# Mutations in a minibinder against OsmY

The target was the osmotically-inducible, BON-domain protein OsmY from Paraburkholderia.

Target sequence: MKWDEALLQKVEQSLRSDARIDARQIRVHVHSGVVTLTGTVPNALQKQSVEQVLRGIVDCRALVMELALEPASGYVKSDEMLAARIVAALSQVMHLPVDRVRVETERGCVTLTGWVDTEKQRHAVDMLVGRMEGVVGVSNRLAVCEPPAADVAAQIAQTLSERLQREIESISVDTHDGVVTLAGTVGSLDEKRAACFAASQVQGVRQVVDRLGVA

Starting binder: SVRLTITFYKDGNISLTPEVHNASREAIIDALRTFYKVARLFATDEQKKQFDRLVEEMAEELLN

In silico complex, binder last:
């Protein structure tokens, strides 16, 4: 059909013209306005890029995407080798200590637990790991626990002196299966950050839930 | 689960209140470790001596 042939050429040209995509292992078939993609792409980001390119093609009746992830390298990668590469990347590129972030892999699915200092850092880790060869998906369970500012210990001591002129205050630490919930009232955002950071440094803590109010 | 609470009184005294529900010995130890690191931040130098004594007493009670 002339329509199917034109649509096929458009899809193939769009895939080959996008520098983000290795289209050499992608096969395109068009039948009655239905575009079917089969074959492989090297990683999850390229698969996403293919989806973005094809979403821009508005003159097809349907899109069927049957792309598998297959790394371009000749190496057969185990989950152990993938985990080791992720740990190395987190240490070298992100400057995250290896004892702060736990990496678990299963059939290319990566789970990250532990903590990072900022939400921006958490997002950067997600993007770094998600584009690595052999990664099918990322479950990012990292907590964000900002380290205390310089002189936070001195600020806490001063705030506590001012707080002791008050009636009664309490701080609760609730621990369940590596999840720590902090509740109560503190005198400043810096105190709140210090408590969260202190909890996150404890061995076995996977998550900190901050329910502290600032008075 | 284990909930450990520090209360600060106007006269400068403190008290510690444990609440333990279906917790193993290991879970109690983990909670004590976390509590010590977090709650001690809010104690004055004088209160830290009281805190350390009270935590030791609470740990002995919970683990024995």
């Amino acid at each position: 059909m002339k329509w199917d042939e034109a649509l096929l050429q458009k899809v193939e040209q769009s895939l080959r013209s996008d520098a983000r995509i290795d289209a050499r292992q992608i096969r395109v078939h068009v039948h009655s306005g239905v575009v079917t993609l089969t074959g492989t792409v090297p990683n999850a980001l390229q698969k996403q890029s293919v989806e973005q390119v094809l979403r821009g093609i508005v003159d097809c009746r349907a899109l069927v995407m049957e792309l598998a992830l297959e790394p371009a390298s000749g190496y057969v990668k185990s989950d152990e080798m993938l985990a080791a590469r992720i740990v190395a990347a987190l240490s070298q590129v992100m400057h995250l200590p290896v004892d702060r972030v736990r990496v678990e892999t299963e059939r290319g699915c990566v789970t990250l637990t532990g903590w990072v200092d900022t939400e921006k850092q958490r997002h950067a880790v997600d993007m770094l790991v998600g584009r690595m060869e052999g990664v099918v998906g990322v479950s990012n369970r990292l907590a964000v626990c900002e380290p205390p500012a310089a002189d936070v210990a001195a600020q806490i001591a001063q705030t506590l002196s001012e707080r002791l002129q008050r009636e009664i205050e309490s701080i609760s630490v609730d621990t369940h299966d590596g999840v720590v919930t902090l509740a109560g009232t503190v005198g400043s955002l810096d105190e709140k950050r210090a408590a969260c950071f202190a909890a996150s440094q404890v061995q076995g803590v996977r998550q900190v839930v901050d329910r502290l109010g600032v008075a | 689960s284990v909930r450990l609470t520090i209360t600060f009184y106007k006269d400068g005294n403190i008290s510690l209140t444990p609440e333990v529900h279906n917790a193993s010995r290991e879970a109690i130890i983990d909670a004590l470790r976390t509590f010590y690191k977090v709650a001690r931040l809010f104690a004055t130098d004088e209160q830290k001596k009281q805190f350390d004594r009270l935590v030791e007493e609470m740990a002995e009670e919970l683990l024995n």

All structures and effects on binding below were computed, and should be read as plausible estimates rather than measurements.

## Phe8→Gln + Leu41→Glu + Gln47→Met

In the starting binder, the initial baseline, Phe8 on the first strand formed a backbone hydrogen bond with target Glu169. Leu41 on the first helix rested against target Ala194, and Gln47 on the second helix grazed target Leu164. Under these mutations, predicted affinity fell sharply, and no reliable bound arrangement emerged. Making two hydrophobic interface residues polar was a plausible cause.

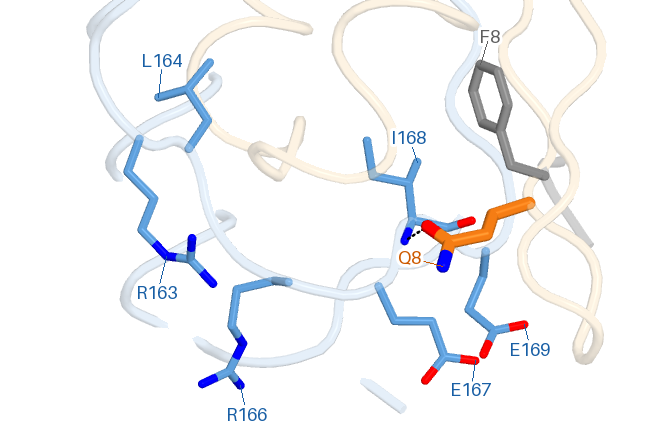
Phe8→Gln, with the old side chain in gray, the new one in orange, and target residues including Leu164 and Glu169 in blue. In every panel, a dashed line is a polar contact in that particular model; some don't hold up in repeat predictions, and the text doesn't count them.

## Leu4→Val + Phe35→Val + Gln47→Arg

Binder Leu4 and Phe35 both met target Val173, the former through a backbone hydrogen bond and the latter through packing, while Gln47 lay at the edge of target Leu164. The change seemed to hurt modelled binding, and the binder's placement became uncertain. Two smaller valines may have left the region around Val173 underfilled.

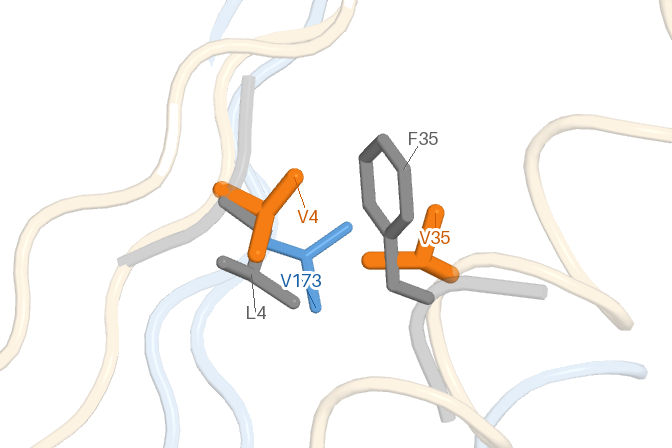
Leu4→Val + Phe35→Val beside target Val173.

## Val2→Gln + Arg3→His + Thr7→Gln

On the binder's first strand, Val2 paired with the backbone of target Thr175. Arg3 lay against target Ser172 and formed a salt bridge with Asp174, and Thr7 brushed target residues 168–170. Against the baseline, this variant was predicted to be a far poorer binder. It had no dependable contacts to inspect, but loss of the salt bridge, combined with two other changes to the pairing strand, may have loosened that strand.

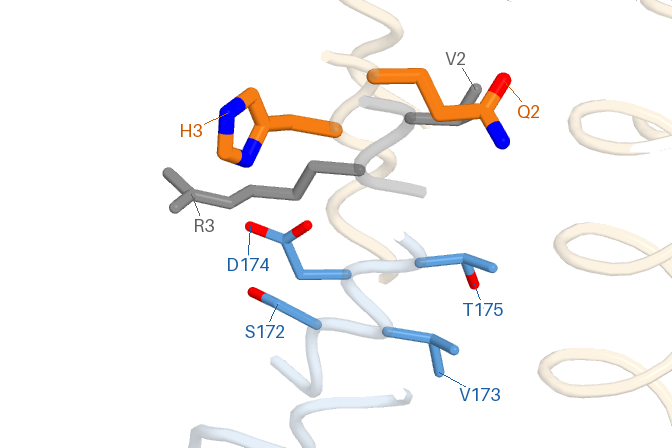
Val2→Gln + Arg3→His, overlaid on the baseline pose, with target residues Ser172 to Thr175.

## Arg3→Lys + Ala27→Glu + Lys37→Met

Binder Arg3 contacted target Ser172 and Asp174. On the first helix, Ala27 had no stable partner and Lys37 leaned on target Val202. Predicted affinity for this combination was classed as improved, and it became the baseline.

Lys3 kept both neighbours but not the salt bridge, so that bridge appeared dispensable. Met37 stayed on Val202, where an uncharged, hydrophobic side chain was plausibly a better match. Glu27 sat near target Asp177, a like-charge pairing that offered no obvious benefit. The gain could not be assigned to any one mutation.

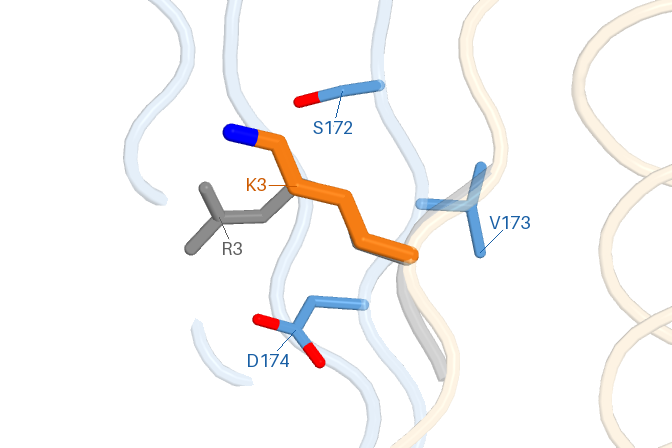
Arg3→Lys beside target Ser172, Val173 and Asp174.

## Lys10→Val + Val38→Phe + Ala43→Met

Binder Lys10, in a loop, lay against target Glu167 and shared a backbone hydrogen bond with it. Val38 nestled among target Val173, Leu182, Ala198 and Ala199, and Ala43 just reached target Ala157. With these mutations, computed affinity dropped steeply, and the complex was poorly defined. A phenyl ring was probably too bulky for the space Val38 occupied, although the loop mutations could also have contributed.

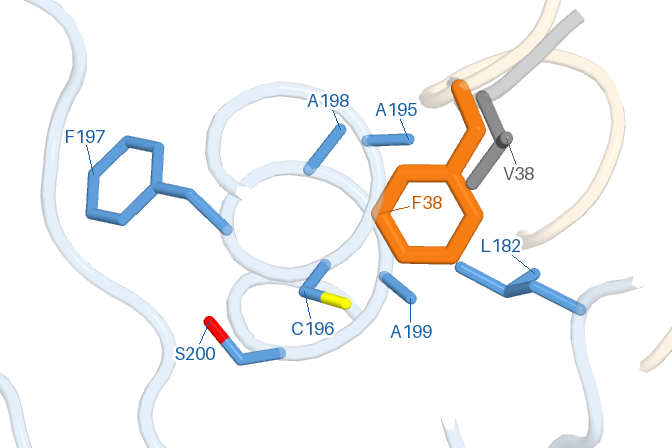
Val38→Phe, overlaid on the baseline pose, near target Leu182, Ala195, Ala198 and Ala199.

## Ser1→Ala + Ile6→Leu + Phe42→Leu

Binder Ser1 touched target His176, and Ile6 both packed against and hydrogen-bonded to target Ile171. Phe42 occupied a hydrophobic pocket formed by target Ile156, Leu160, Ile171, Val186 and Ala195. The change appeared to damage predicted binding severely, leaving no trustworthy placement. Both leucines preserved hydrophobicity, which suggested that shape mattered too: leucine lacks the strand-favoring β-branch of isoleucine and the broad ring of phenylalanine.

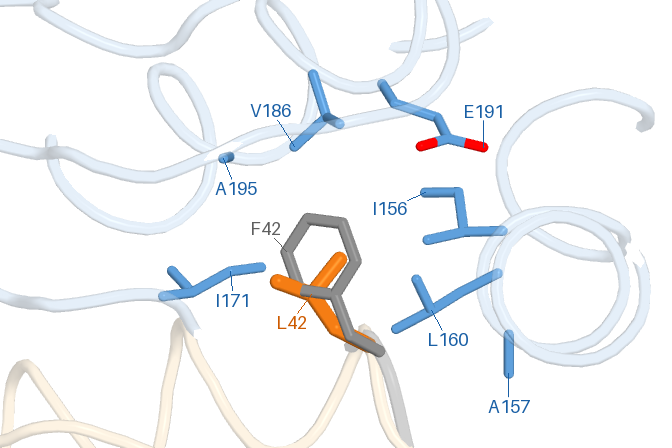
Phe42→Leu, overlaid on the baseline pose, among target Ile156, Leu160, Ile171, Val186 and Ala195.

## Val2→Ser + Ile6→Gln + Lys10→Asn

Binder Val2, Ile6 and Lys10 made backbone hydrogen bonds to target Thr175, Ile171 and Glu167, respectively. Relative to the baseline, the variant was expected to bind far more weakly, and its position on the target was unresolved. Although the new residues retained the same backbone groups, replacing two β-branched residues with polar ones may have destabilized the strand and weakened its packing against Ile171.

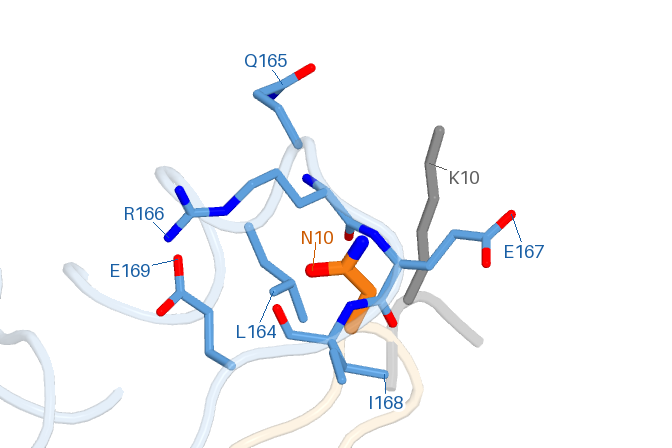
Lys10→Asn, overlaid on the baseline pose, with target residues Leu164 to Glu169.

## Leu4→Asp + Leu41→Val + Phe42→Arg

Binder Leu4 paired with the backbone of target Val173, and Phe42 filled the hydrophobic pocket. Leu41 made only glancing contacts in this baseline, including target Ala194 and Ala198. Predicted affinity was classed as severely compromised, with no credible docking. The likeliest reason was the cost of placing charged aspartate and arginine in nonpolar surroundings.

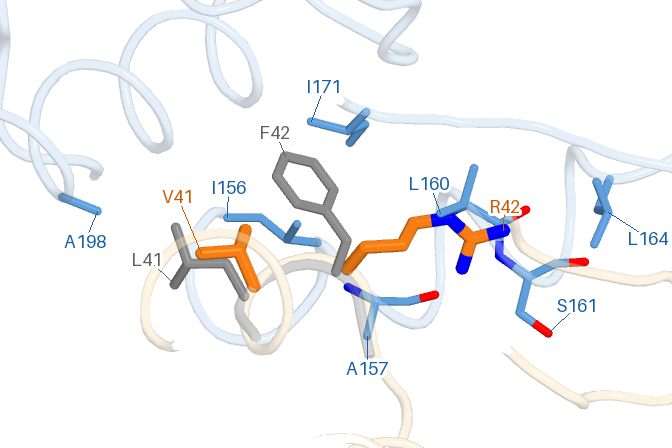
Leu41→Val + Phe42→Arg, overlaid on the baseline pose, near target Ile156, Leu160, Ile171 and Ala198.

## Val2→Ser + Lys10→Gln + Phe42→Asn

Binder Val2 and Lys10 held the two ends of the backbone pairing, at target Thr175 and Glu167, while Phe42 contacted target Leu160 and its pocket neighbours. Under these mutations, modelled affinity went down markedly, and no clear binding mode remained. A small, polar asparagine probably could not replace the ring, though the other mutations may have frayed the pairing as well.

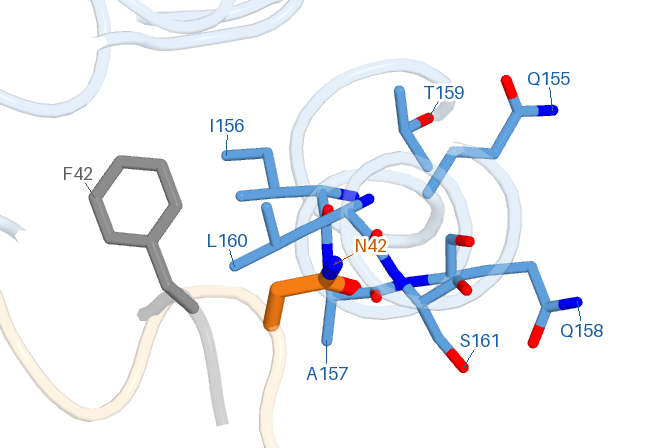
Phe42→Asn, overlaid on the baseline pose, with target residues Gln155 to Ser161.

## Thr5→Trp + Ile6→Trp + Phe42→Val

Binder Thr5 rested on target Ser172, and Ile6 and Phe42 converged on target Ile171 from strand and helix. The change seemed to hurt predicted binding greatly, and the new contacts could not be established. Adjacent tryptophans may have crowded the strand, while valine would have left much of the pocket empty.

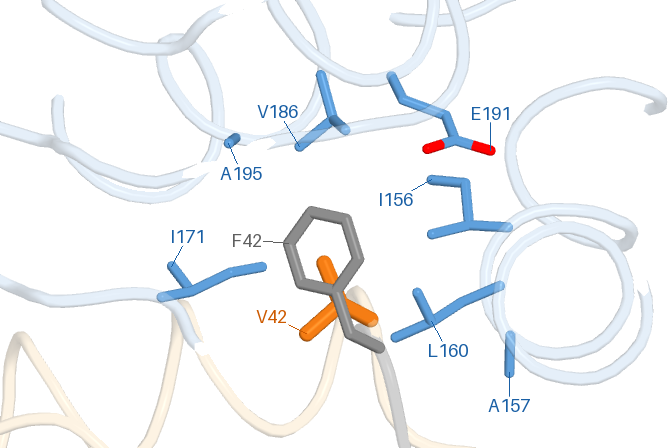
Phe42→Val, overlaid on the baseline pose, among target Ile156, Leu160, Ile171, Val186 and Ala195.

## Glu27→Tyr

Binder Glu27 lay close to target Asp177, which also carried a negative charge. Against the baseline, tyrosine was predicted to make a much poorer binder, with no reliable position on the target. The contacts did not explain this, since relieving charge repulsion would ordinarily be favorable. Glutamate may have supported the binder's helix or suited this site in another way.

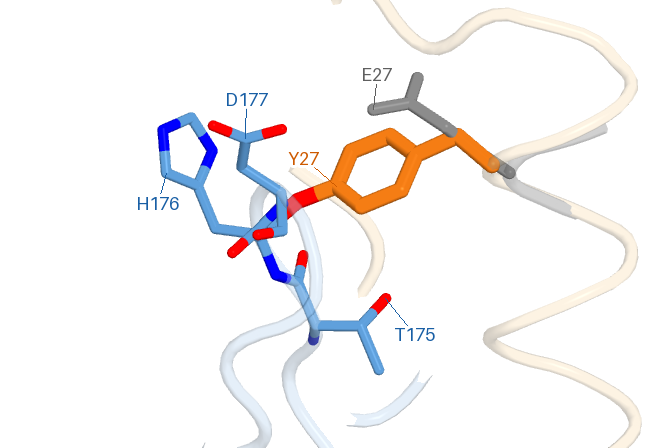
Glu27→Tyr beside target Thr175, His176 and Asp177.

## Leu4→Lys

Binder Leu4 was hydrogen-bonded through its backbone to target Val173. Computed affinity for the lysine variant was classed as heavily compromised, and the bound structure was uncertain. Because lysine can form the same backbone bond, the result pointed to a role for the side chain, perhaps in the hydrophobic core that held the binder's strand in place.

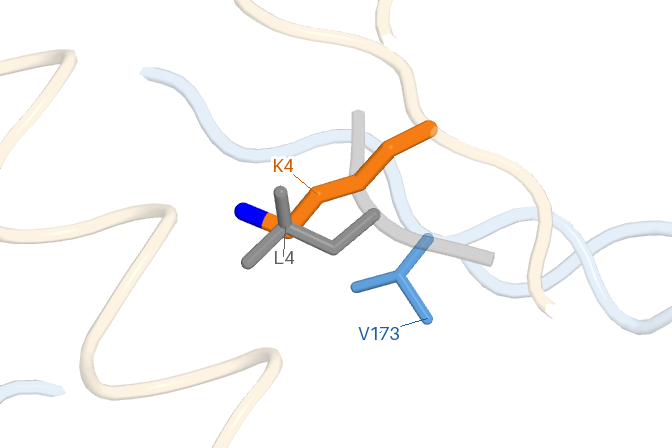
Leu4→Lys beside target Val173.

## Phe8→Met + Tyr9→Phe + Ala31→Val

Binder Phe8 lay against target Leu160 and paired with the backbone of Glu169. Tyr9 covered target Ile168, and Ala31 met target Thr175. Under these mutations, predicted affinity declined steeply, and the binder could not be placed with confidence. Valine may have crowded Thr175, or methionine may have fitted Leu160 less well than a ring, but neither effect was isolated.

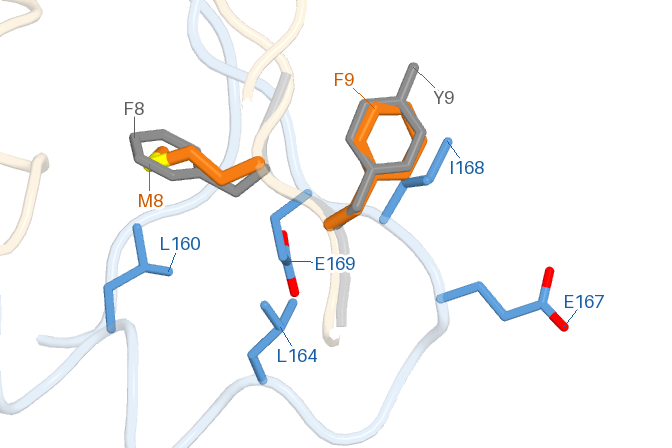
Phe8→Met + Tyr9→Phe, overlaid on the baseline pose, near target Leu160, Ile168 and Glu169.

## Ser1→Gly + Thr17→Ser + Asp30→Leu

Binder Ser1 touched target His176, whereas Thr17 on the second strand and Asp30 on the first helix had no lasting target contact. The change seemed to help predicted binding, and all three mutations entered the baseline.

Leu30 now packed against target Thr175 and Gly204, and binder Glu27 gained a hydrogen bond to the backbone of target Asp177. Gly1 only skimmed target Thr175 and His176, and Ser17 still had no steady partner. Leu30 was the most plausible contributor, since it added nonpolar contact and removed a charge near an acidic target loop, but it was not tested alone.

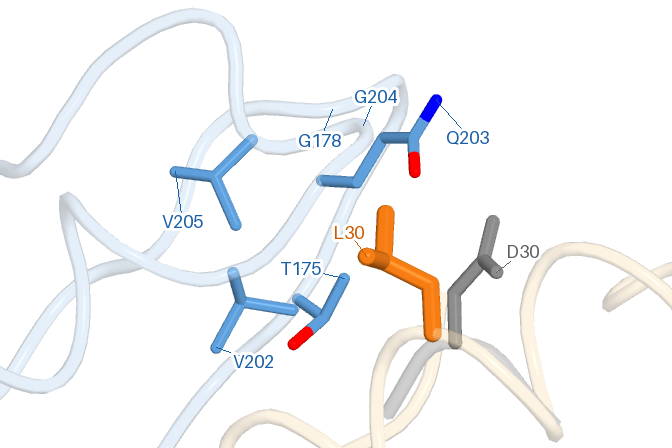
Asp30→Leu near target Thr175, Val202 and Gly204.

## Lys49→Glu

Lys49, on the binder's second helix, made no persistent contact with the target. Compared with the baseline, the variant was predicted to be a better binder, and it was carried forward.

Glu49 did not engage the target either. Elsewhere, binder Thr7 settled against target Ile168 and binder Thr44 against target Ala157, while binder Leu41 lost its packing against target Ala194. The charge reversal may have adjusted the binder's own structure, but no direct contact explained the gain.

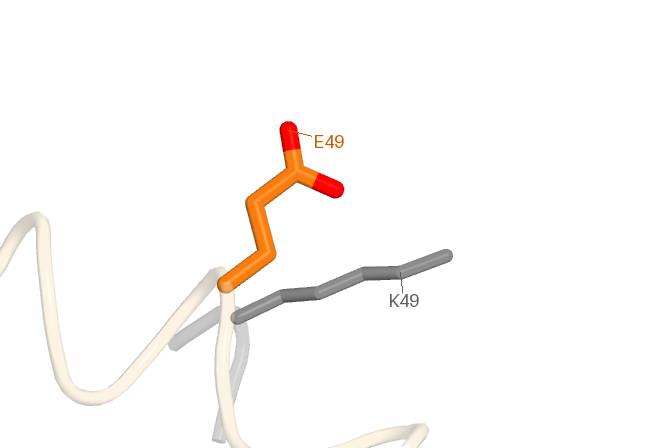
Lys49→Glu, with no target residue close enough to be drawn.

## Lys3→Glu + Phe8→Val + Phe35→Met

Binder Lys3 lay across target Ser172 and Asp174, Phe8 engaged target Leu160 and Glu169, and Phe35 pressed on target Val173. Expected affinity was classed as greatly compromised, and no well-defined complex emerged. Glu3 may have repelled Asp174, and removing two aromatic rings probably weakened the hydrophobic packing.

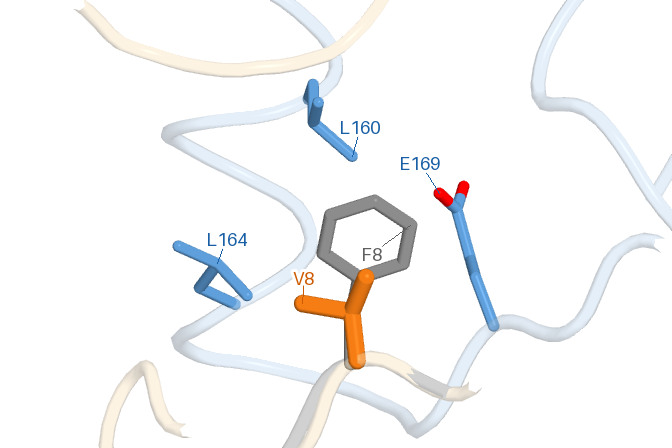
Phe8→Val near target Leu160, Leu164 and Glu169.

## Glu27→Ala

In this baseline, binder Glu27 hydrogen-bonded to the backbone of target Asp177. Under reversion to the original alanine, predicted affinity went down, so glutamate was retained. Ala27 made no stable target contact and had no side-chain group able to replace the bond. Together with the tyrosine result, this suggested that glutamate was useful here despite the neighbouring negative charge.

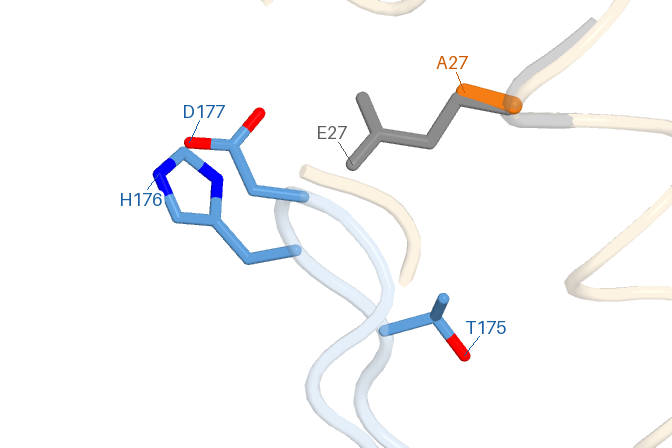
Glu27→Ala beside target Thr175, His176 and Asp177.

## The final design and the target's preferences

The best design carried Ser1→Gly + Arg3→Lys + Thr17→Ser + Ala27→Glu + Asp30→Leu + Lys37→Met + Lys49→Glu. It was predicted to bind far better than the starting design, through a confidently modelled interface.

Final binder: GVKLTITFYKDGNISLSPEVHNASREEIILALRTFYMVARLFATDEQKEQFDRLVEEMAEELLN

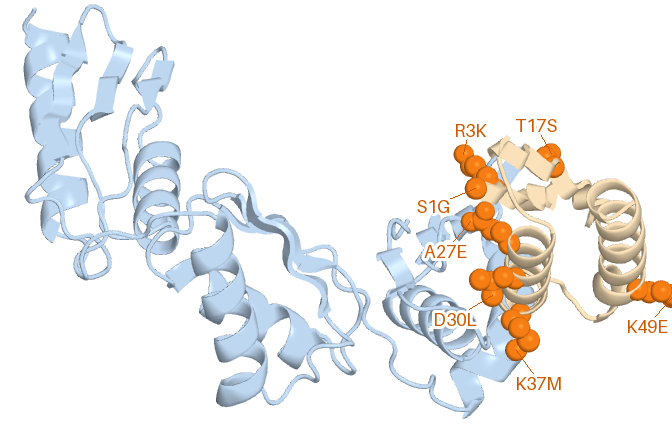
The final complex, with the target in pale blue, the binder in pale orange and the side chains that differ from the start as orange spheres.

The predictions favored a binder that paired residues 2–10 with the backbone of target residues 167–175 and laid a helix over the adjacent hydrophobic surface. Along the strand, they favored keeping β-branched Val2 and Ile6, hydrophobic Leu4, aromatic Phe8 and Tyr9, and a positive residue at position 3 beside target Asp174. On the helix, the preferred pattern was a small Ala31, a compact Val38, Phe35 against target Val173, and Phe42 in the pocket around target Leu160 and Ile171. Most of these preferences were inferred from combined mutations.

The predicted gains accompanied changes outside that core: nonpolar Leu30 and Met37 near target Gly204 and Val202, a hydrogen-bond-accepting Glu27 at the backbone of target Asp177, and Glu49 away from the interface. The predictions disfavored charge at binder position 4 and alanine or tyrosine at position 27. They also went against every combination that enlarged binder Ala31 or Val38, or replaced Ile6, Phe8, Phe35 or Phe42.